Interviewer: The target is a bacterial ammonia-forming cytochrome nitrite reductase, with this sequence: MAGGRTEGSRGGHPAPDLELRNRALDELVALIHDLAASRTGGRSDEALAGARALQRKAQFMVDFVEAENSMGFHAPQEAARILGEAIDYARQGQLALRGELSPRP

The starting antibody Fv, numbered sequentially along each chain, is: VH: QVQLVQSGAEVKKPGSSVKVSCKASGGISRHVVWIWVRQAPGQGLEWMGRILEAFGIANYAQKFQGRVTITADKSTTTAYMELSSLRSEDTAVYYCARNSHGRGKKPSEDWGQGTLVTVSS VL: DIQMTQSPSTLSASVGDRVTITCRASQSISSSLAWYQQKPGKAPKLLIYKASNLQSGVPSRFSGSGSGTEFTLTISSLQPDDFATYYCQQGYQLPFTFGQGTKLEIK

Predicted structure:
């Protein structure tokens, strides 16, 4: 389940971690929608495997950053790096589905 | 509940190294962080470092720069802390802790029983 | 490094008392503050995370409050089991430093 998008930080100092987190969630949601559309369009499990693996990686990374704990989970610099990787995986997944949906010449 | 069992007490000479293990039993967890904290006799808690198990990312307090290495082995659910170039000031009880998340549950934090490392000549 | 300063260093109290322990951070840590209880010869036990969230299995007489640089741990009615040393720890910025501890003693 993707977390909700938040607009609250816009009103003052933007929270870079929150902005990056919202970006990662947007890309993940887009990938999830693209996977659902591709399956409805009749794509096989084999054709979707790569994009689903990227979706699982991106989801895992977002979930990791969203997990909060006293001793180890909230470190802004590491959170930003992990969120950047999540965005990259989600975008790679979207591109993989575009290649599968766009037959080669 | 997850139990953390640490390796036994050790007596070391100055200049040597020690490697303490911490093994978790039970529980499947997706988001695991291993933390090492020490406590010198009669003193407070001192954070040493942590490792993000899934990513292999370790971070250390500057005080231990170049002397500490924290690793984790997912296949054995064990974490390790190695401290080199030991000094008498390193005499302490070394604790491991493990942060993890279960499905739909509050954060879980478990602690090992502690390992006394005594550094003397 | 963010310094965490606790007060008082030692507190004497009786069973049934309300006690408050204070933790001050050298810079804002938002709400990234945990409270621990430690008894002699035992590992620390997490009581409160993110300033005010009670860890599972911890009695409701424990509560935490604060944000920014000032935080408090309150025990509403002290029980014999509560005599221990208490530490705060910030989880905002590496390294995740502890306060120096507050020893809660029986009067």
């Amino acid at each position: 389940m993707a977390g909700g998008r938040t607009e609250g930080s816009r009103g003052g100092h933007p929270a870079p971690d929150l902005e990056l987190r919202n970006r990662a969630l947007d890309e993940l949601v887009a990938l999830i929608h693209d996977l659902a559309a591709s399956r409805t369009g009749g794509r096989s499990d084999e054709a979707l495997a790569g994009a689903r693996a990227l979706q699982r990686k991106a989801q895992f990374m977002v979930d990791f950053v969203e997990a909060e704990n006293s001793m180890g989970f909230h470190a802004p610099q590491e959170a930003a790096r992990i969120l950047g990787e999540a965005i990259d995986y989600a975008r790679q997944g979207q591109l993989a589905l575009r290649g599968e949906l766009s037959p080669r010449p | 509940q997850v139990q953390l069992v640490q390796s036994g007490a050790e007596v070391k000479k100055p200049g040597s190294s020690v490697k303490v293990s911490c093994k978790a039993s039970g529980g499947i967890s997706r988001h695991v962080v291993w933390i090492w904290v020490r406590q010198a006799p009669g003193q407070g808690l001192e954070w040493m470092g942590r490792i993000l198990e899934a990513f292999g990312i370790a971070n250390y307090a500057q005080k231990f720069q170049g002397r500490v290495t924290i690793t984790a082995d997912k296949s054995t659910t064990t974490a390790y802390m190695e401290l080199s170039s030991l000094r008498s000031e390193d005499t302490a009880v070394y604790y491991c802790a493990r942060n993890s998340h279960g499905r739909g549950k509050k954060p879980s934090e478990d602690w090992g029983q502690g390992t006394l490392v005594t550094v003397s000549s | 490094d963010i310094q965490m300063t606790q007060s008082p260093s030692t507190l004497s109290a009786s069973v049934g008392d309300r006690v408050t322990i204070t933790c001050r951070a050298s810079q804002s840590i938002s709400s990234s503050l945990a409270w621990y209880q430690q008894k002699p010869g035992k590992a620390p036990k997490l009581l409160i995370y993110k300033a005010s969230n009670l860890q599972s299995g911890v009695p409701s007489r424990f509560s935490g409050s604060g944000s920014g640089t000032e935080f408090t741990l309150t025990i509403s009615s002290l029980q014999p089991d509560d005599f221990a040393t208490y530490y705060c720890q910030q989880g905002y910025q590496l390294p995740f430093t502890f306060g120096q501890g507050t020893k809660l003693e029986i009067k």

Designer: All the structures and changes in binding described here are computed predictions, not measurements.

Interviewer: I'm worried VH F55Y might wreck binding. Should I be?

Designer: Yes, binding is predicted to worsen, so F55 stays. This CDR-H2 residue rests against a hydrophobic patch formed by the target's F60, M61, F64 and I82. Tyrosine adds a hydroxyl that may be hard to accommodate there, but the variant's pose is too uncertain to confirm that.

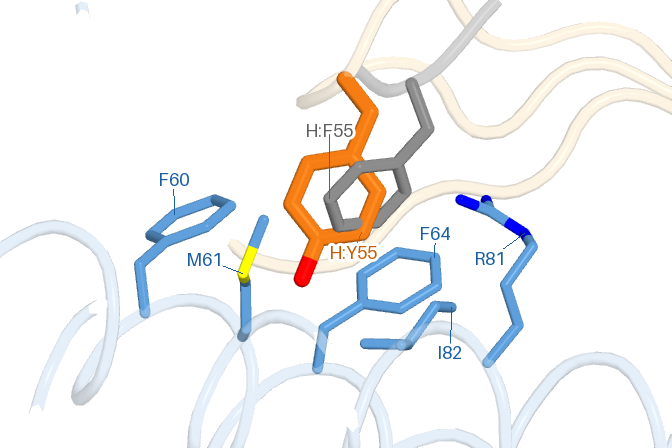
VH F55Y near target F60, M61, F64, R81 and I82, with the old side chain gray, the new one orange and the target's residues blue. In every panel, a dashed line is a polar contact in that particular model; the discussion ignores those that don't recur across predictions.

Interviewer: Would VL G91M help or hurt the interaction with the target?

Designer: Help, by the prediction, making this the best design so far. The CDR-L3 glycine only grazes target S70 and H74. Methionine packs against target F73 and forms a backbone-to-backbone hydrogen bond with H74. VH N99 loses its packing on F73, but VL S32, Y49 and K50 gain contacts with target M71 or G72. The flexible, nonpolar side chain seems to help seat this target loop against VL.

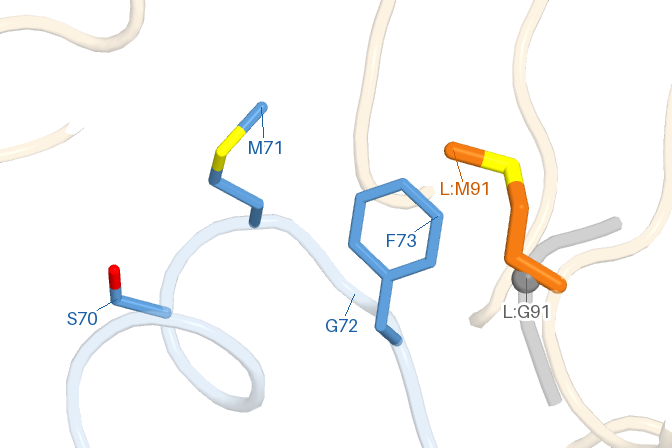
VL G91M beside target S70, M71, G72 and F73.

Interviewer: With M91 in place, choose one label for VL F96Y: beneficial, detrimental or neutral.

Designer: Beneficial, with a large predicted gain, and it is carried forward. In CDR-L3, F96 now lies against target F73. Tyrosine keeps that contact and adds a hydrogen bond to the backbone of target H74, which probably explains the gain. Elsewhere, VH I57 picks up target I82, while VH R103 and VL L94 lose target D63 and A75, respectively.

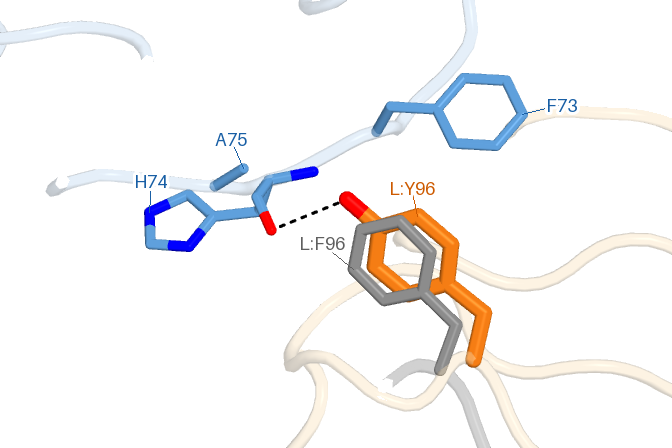
VL F96Y with target F73, H74 and A75.

Interviewer: Should I expect VH H31F to boost binding?

Designer: Yes, a boost is predicted, and F31 joins VL M91 and Y96 in the best design so far. The CDR-H1 histidine touches F60, D63 and F64 on a target helix. Phenylalanine keeps all three and reaches A67, although VH H101 loses target M71. A larger, less polar ring plausibly suits this mostly hydrophobic face.

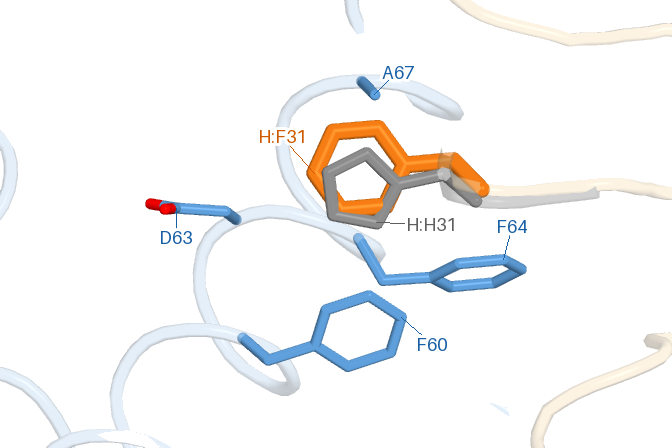
VH H31F alongside target F60, D63, F64 and A67.

Interviewer: Could you tell me whether the reversal VL M91G is likely to hurt the interaction?

Designer: Yes, it likely hurts a great deal, so M91 stays. Glycine keeps the backbone hydrogen bond with target H74 but gives up the packing against F73, and neighbouring VL Y92 loses its hold on H74. New contacts elsewhere don't compensate. That suggests methionine's value lies in its side chain.

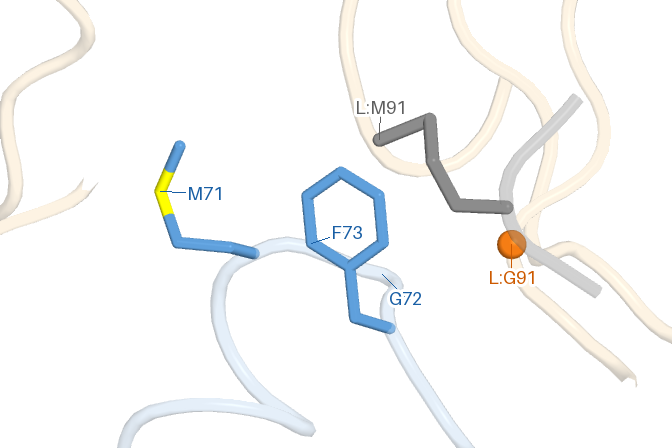
VL M91G next to target M71, G72 and F73.

Interviewer: I'm worried about what VL K50A does to binding. Should I be?

Designer: Yes, predicted binding declines, and the edit is dropped. In the best design so far, this CDR-L2 lysine hydrogen-bonds to the backbone of target N69 and lies against G72. Alanine only brushes S70, M71 and G72. It has neither lysine's reach nor its hydrogen-bond donor, which probably accounts for the loss.

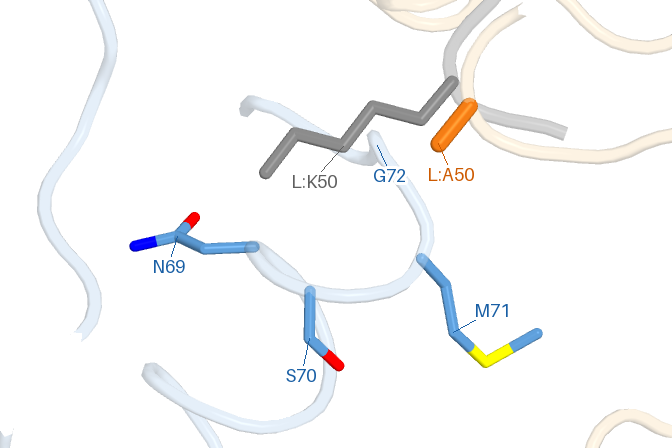
VL K50A near target N69, S70, M71 and G72.

Interviewer: Would VH P107I help or hurt?

Designer: Neither, really: the prediction is about the same, so P107 remains. Proline in CDR-H3 packs against target M71, and isoleucine does likewise. Either nonpolar side chain appears able to serve, so proline's rigid ring doesn't seem essential.

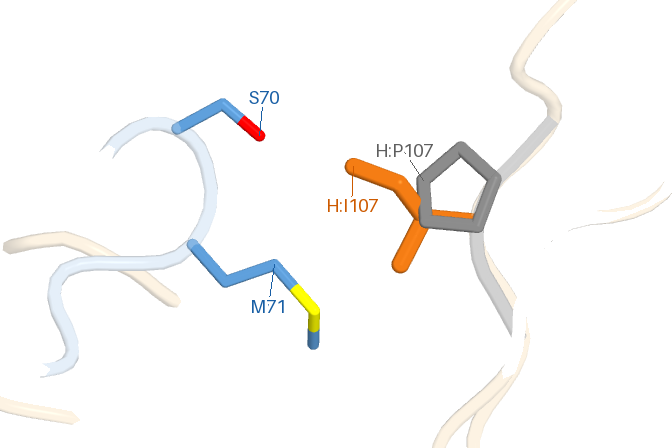
VH P107I beside target S70 and M71.

Interviewer: Which label fits VH F55V: beneficial, detrimental or neutral?

Designer: Detrimental, with a large predicted loss, and it isn't kept. Valine is hydrophobic, but probably too short to span target F60, M61, F64 and I82 as phenylalanine does. That remains an inference, because no reliable pose emerges for the variant.

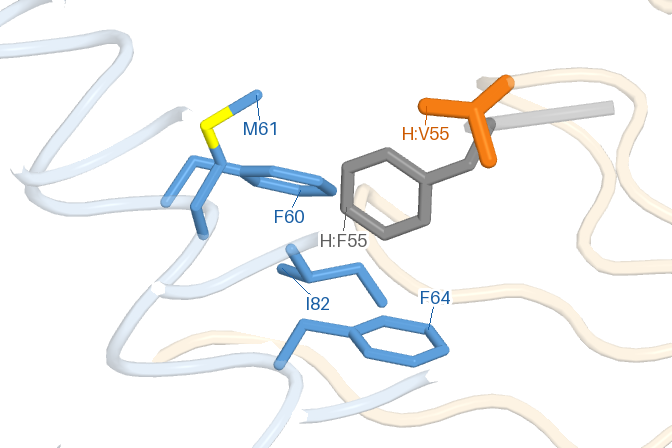
VH F55V, with the variant superimposed on the earlier design's pose, near target F60, M61, F64 and I82.

Interviewer: Should I expect VL Y96H to improve binding?

Designer: No, expect a steep decline, so Y96 stays. Tyrosine both packs against target F73 and bonds to the H74 backbone, whereas histidine makes no consistent contact with the target. VL Y92 also loses its hydrogen bond to H74. Histidine can form hydrogen bonds, but it seems too short to do tyrosine's job.

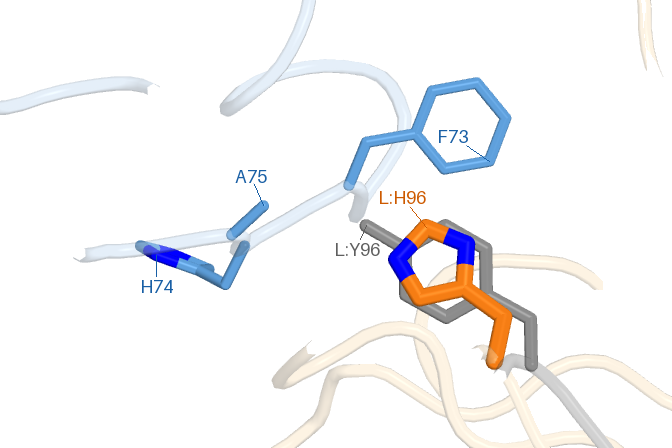
VL Y96H with target F73, H74 and A75.

Interviewer: Is VH F55D likely to hurt the interaction?

Designer: Yes, the predicted harm is large, and F55 is retained. Aspartate forms a salt bridge with target R81, but it abandons the hydrophobic patch and sits near the like charge of target E85. VH I57 and VL Y49 and Y92 lose contacts too. Taken with tyrosine and valine, this suggests that the position needs both bulk and a wholly nonpolar side chain.

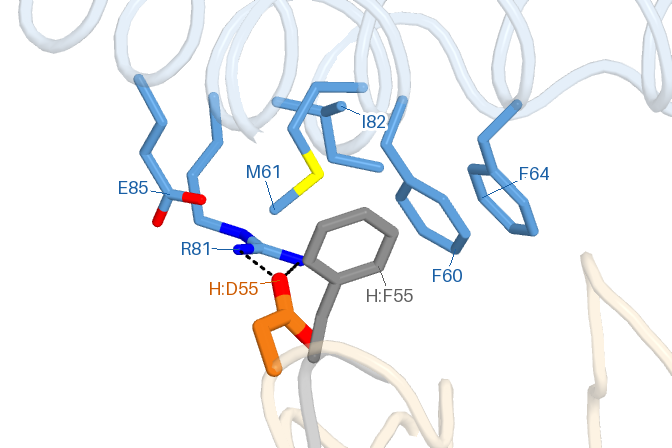
VH F55D among target F60, M61, F64, R81, I82 and E85.

Interviewer: Should I worry that VL Y92E might wreck binding?

Designer: Yes, binding is predicted to be far worse, so the edit is discarded. This CDR-L3 tyrosine lies against target H74 and hydrogen-bonds to it through its own backbone. Glutamate keeps no stable target contact, and the whole pose moves. The ring may hold that backbone in position, though the shift makes a single cause hard to isolate.

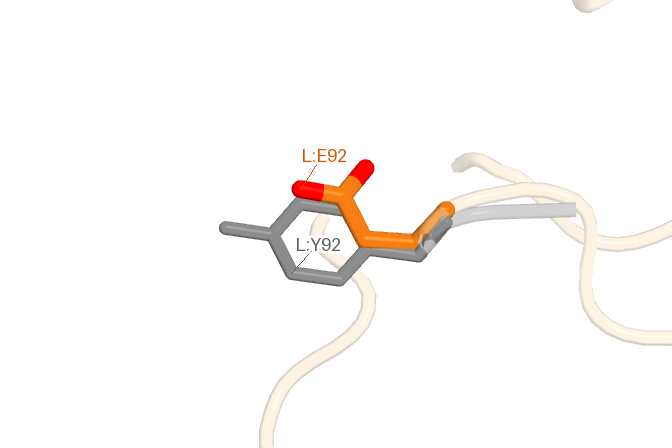
VL Y92E, with the old binder superimposed on the new pose and no target residue close enough to draw.

Interviewer: Would VH F31I help or hurt the interaction?

Designer: Hurt, according to the prediction, so F31 stays. Isoleucine touches the same target residues, F60, D63, F64 and A67, while VH R30 gains packing on F60 and VH R50 a salt bridge with target E68. The contacts don't explain the decline. Perhaps a flat ring fits the target's phenylalanines better than a branched chain.

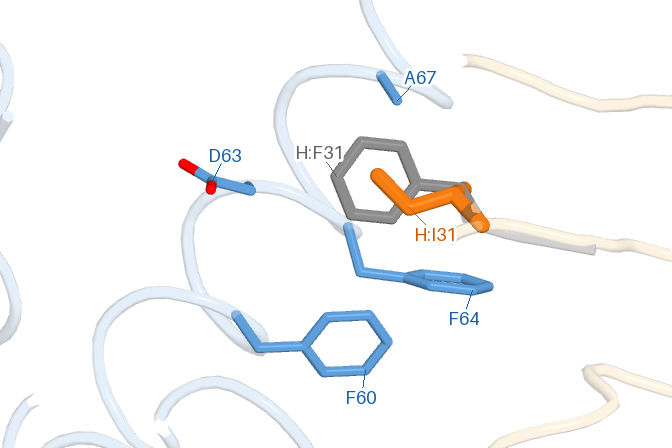
VH F31I alongside target F60, D63, F64 and A67.

Interviewer: Choose a label for VH N99F: beneficial, detrimental or neutral.

Designer: Detrimental, by a wide predicted margin, and N99 remains. The CDR-H3 asparagine hardly reaches target F73, while phenylalanine packs against A67, E68, M71 and F73. However, VH I57 loses target R81 and I82, and VL Y92 loses its hydrogen bond to H74. Despite some new polar contacts, the added bulk may push the target out of its better fit.

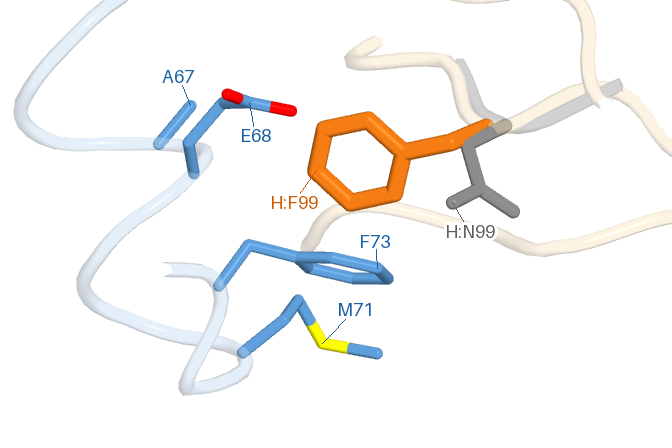
VH N99F among target A67, E68, M71 and F73.

Interviewer: Should I expect a boost from VH F31L?

Designer: No, expect a decline, and the edit isn't kept. Leucine retains target F60 and F64 but loses D63 and A67, and VH I57 comes off I82. With histidine, isoleucine and leucine all predicted to trail phenylalanine, this site seems to prefer a ring that is both aromatic and nonpolar.

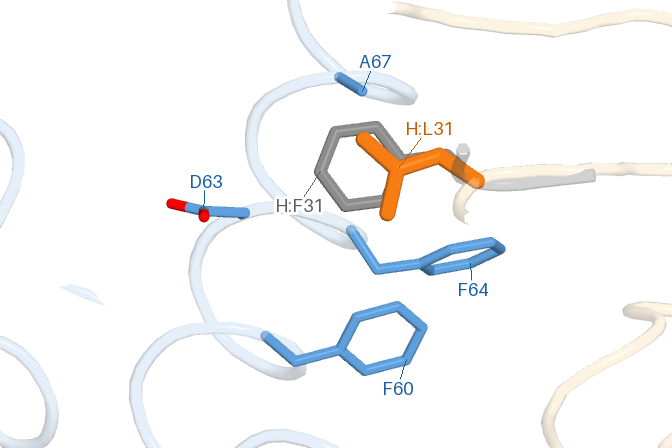
VH F31L alongside target F60, D63, F64 and A67.

Interviewer: Could you say whether VH N59H is likely to hurt the interaction?

Designer: Yes, it likely does, so N59 stays. This CDR-H2 asparagine packs against target E78 and hydrogen-bonds to it, whereas histidine only skims it. VH I57 also gains E78 but loses I82. The compact amide probably places its donor better than the ring can.

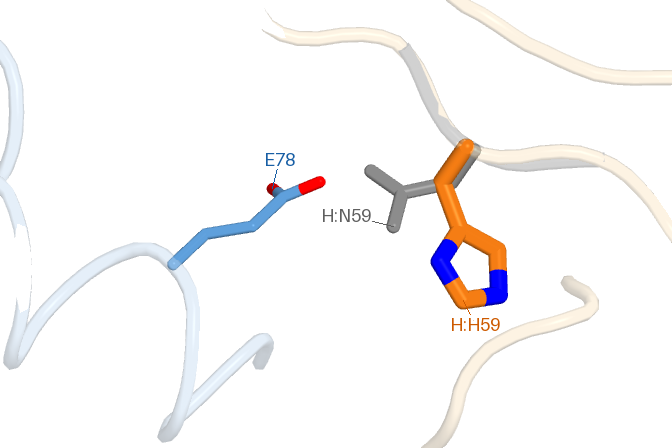
VH N59H beside target E78.

Interviewer: I'm worried VH P107A might damage binding. Should I be?

Designer: Yes, predicted binding falls sharply, and proline is kept. Proline rests on target M71, but the alanine variant gives no dependable pose to compare. Since isoleucine is tolerated, too little nonpolar bulk is a likelier cause than the loss of rigidity alone.

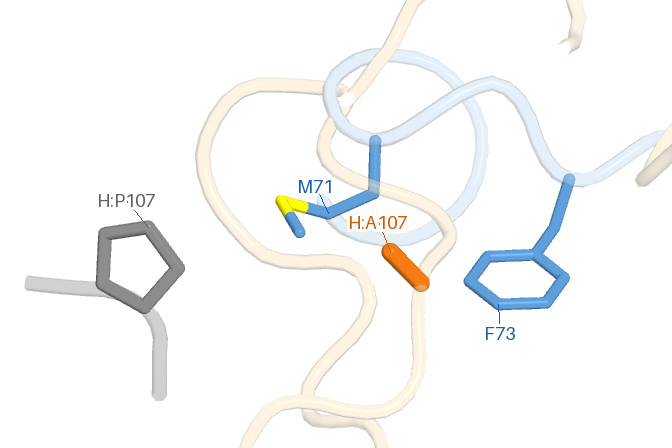
VH P107A, with the variant superimposed on the earlier design's pose, near target M71 and F73.

Interviewer: Would VH V33K help or hurt?

Designer: Neither, really: predicted binding hardly moves, so V33 stays. The CDR-H1 valine packs against target F64. Lysine keeps that contact and adds packing and a salt bridge with target E68. The cost of stripping water from the two charges may cancel their attraction.

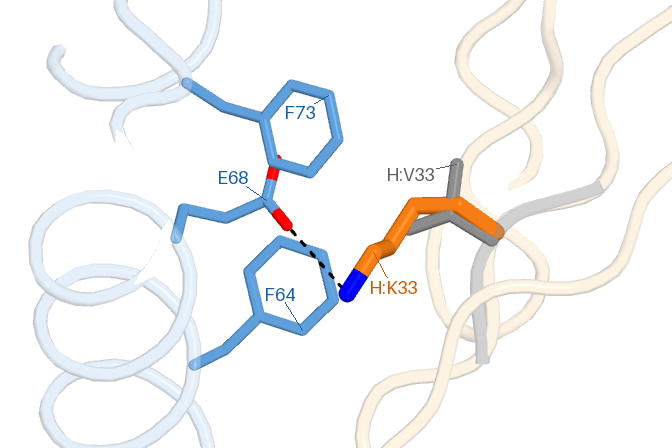
VH V33K with target F64, E68 and F73.

Interviewer: Which design comes out best overall?

Designer: The one combining VH H31F with VL G91M and F96Y. It is predicted to bind far better than the start, and its interface is modelled with confidence. Its sequence is: VH: QVQLVQSGAEVKKPGSSVKVSCKASGGISRFVVWIWVRQAPGQGLEWMGRILEAFGIANYAQKFQGRVTITADKSTTTAYMELSSLRSEDTAVYYCARNSHGRGKKPSEDWGQGTLVTVSS VL: DIQMTQSPSTLSASVGDRVTITCRASQSISSSLAWYQQKPGKAPKLLIYKASNLQSGVPSRFSGSGSGTEFTLTISSLQPDDFATYYCQQMYQLPYTFGQGTKLEIK

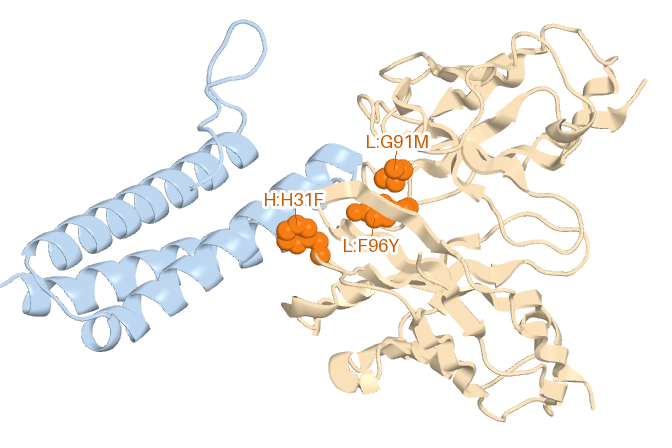
The whole final complex, with the target pale blue, the binder pale orange and the side chains that differ from the start as orange spheres.

Interviewer: What does this target want from a binder?

Designer: The predictions favor a hold on two regions. On the target's helices, around F60, M61, F64, A67 and I82, they favor large nonpolar rings, with phenylalanine at both VH 31 and VH 55. Nearby, the small amide of VH N59 supplies a hydrogen bond to target E78.

Along the target's N69 to H74 stretch, they favor nonpolar packing combined with hydrogen bonds to the target's backbone. VL M91 and Y96 cover F73, and together with VL Y92 they bond to H74. VL K50 provides a long donor for the N69 backbone, and VH 107 needs enough bulk to meet M71, from proline or isoleucine.

They argue against shrinking these side chains, putting polar groups at VH 55, swapping the VL 92 ring for an acid, or crowding VH 99 with a large ring. Extra contacts alone aren't enough: the salt bridge from VH 33 brings no predicted gain, and the one from VH 55 doesn't make up for the lost hydrophobic packing.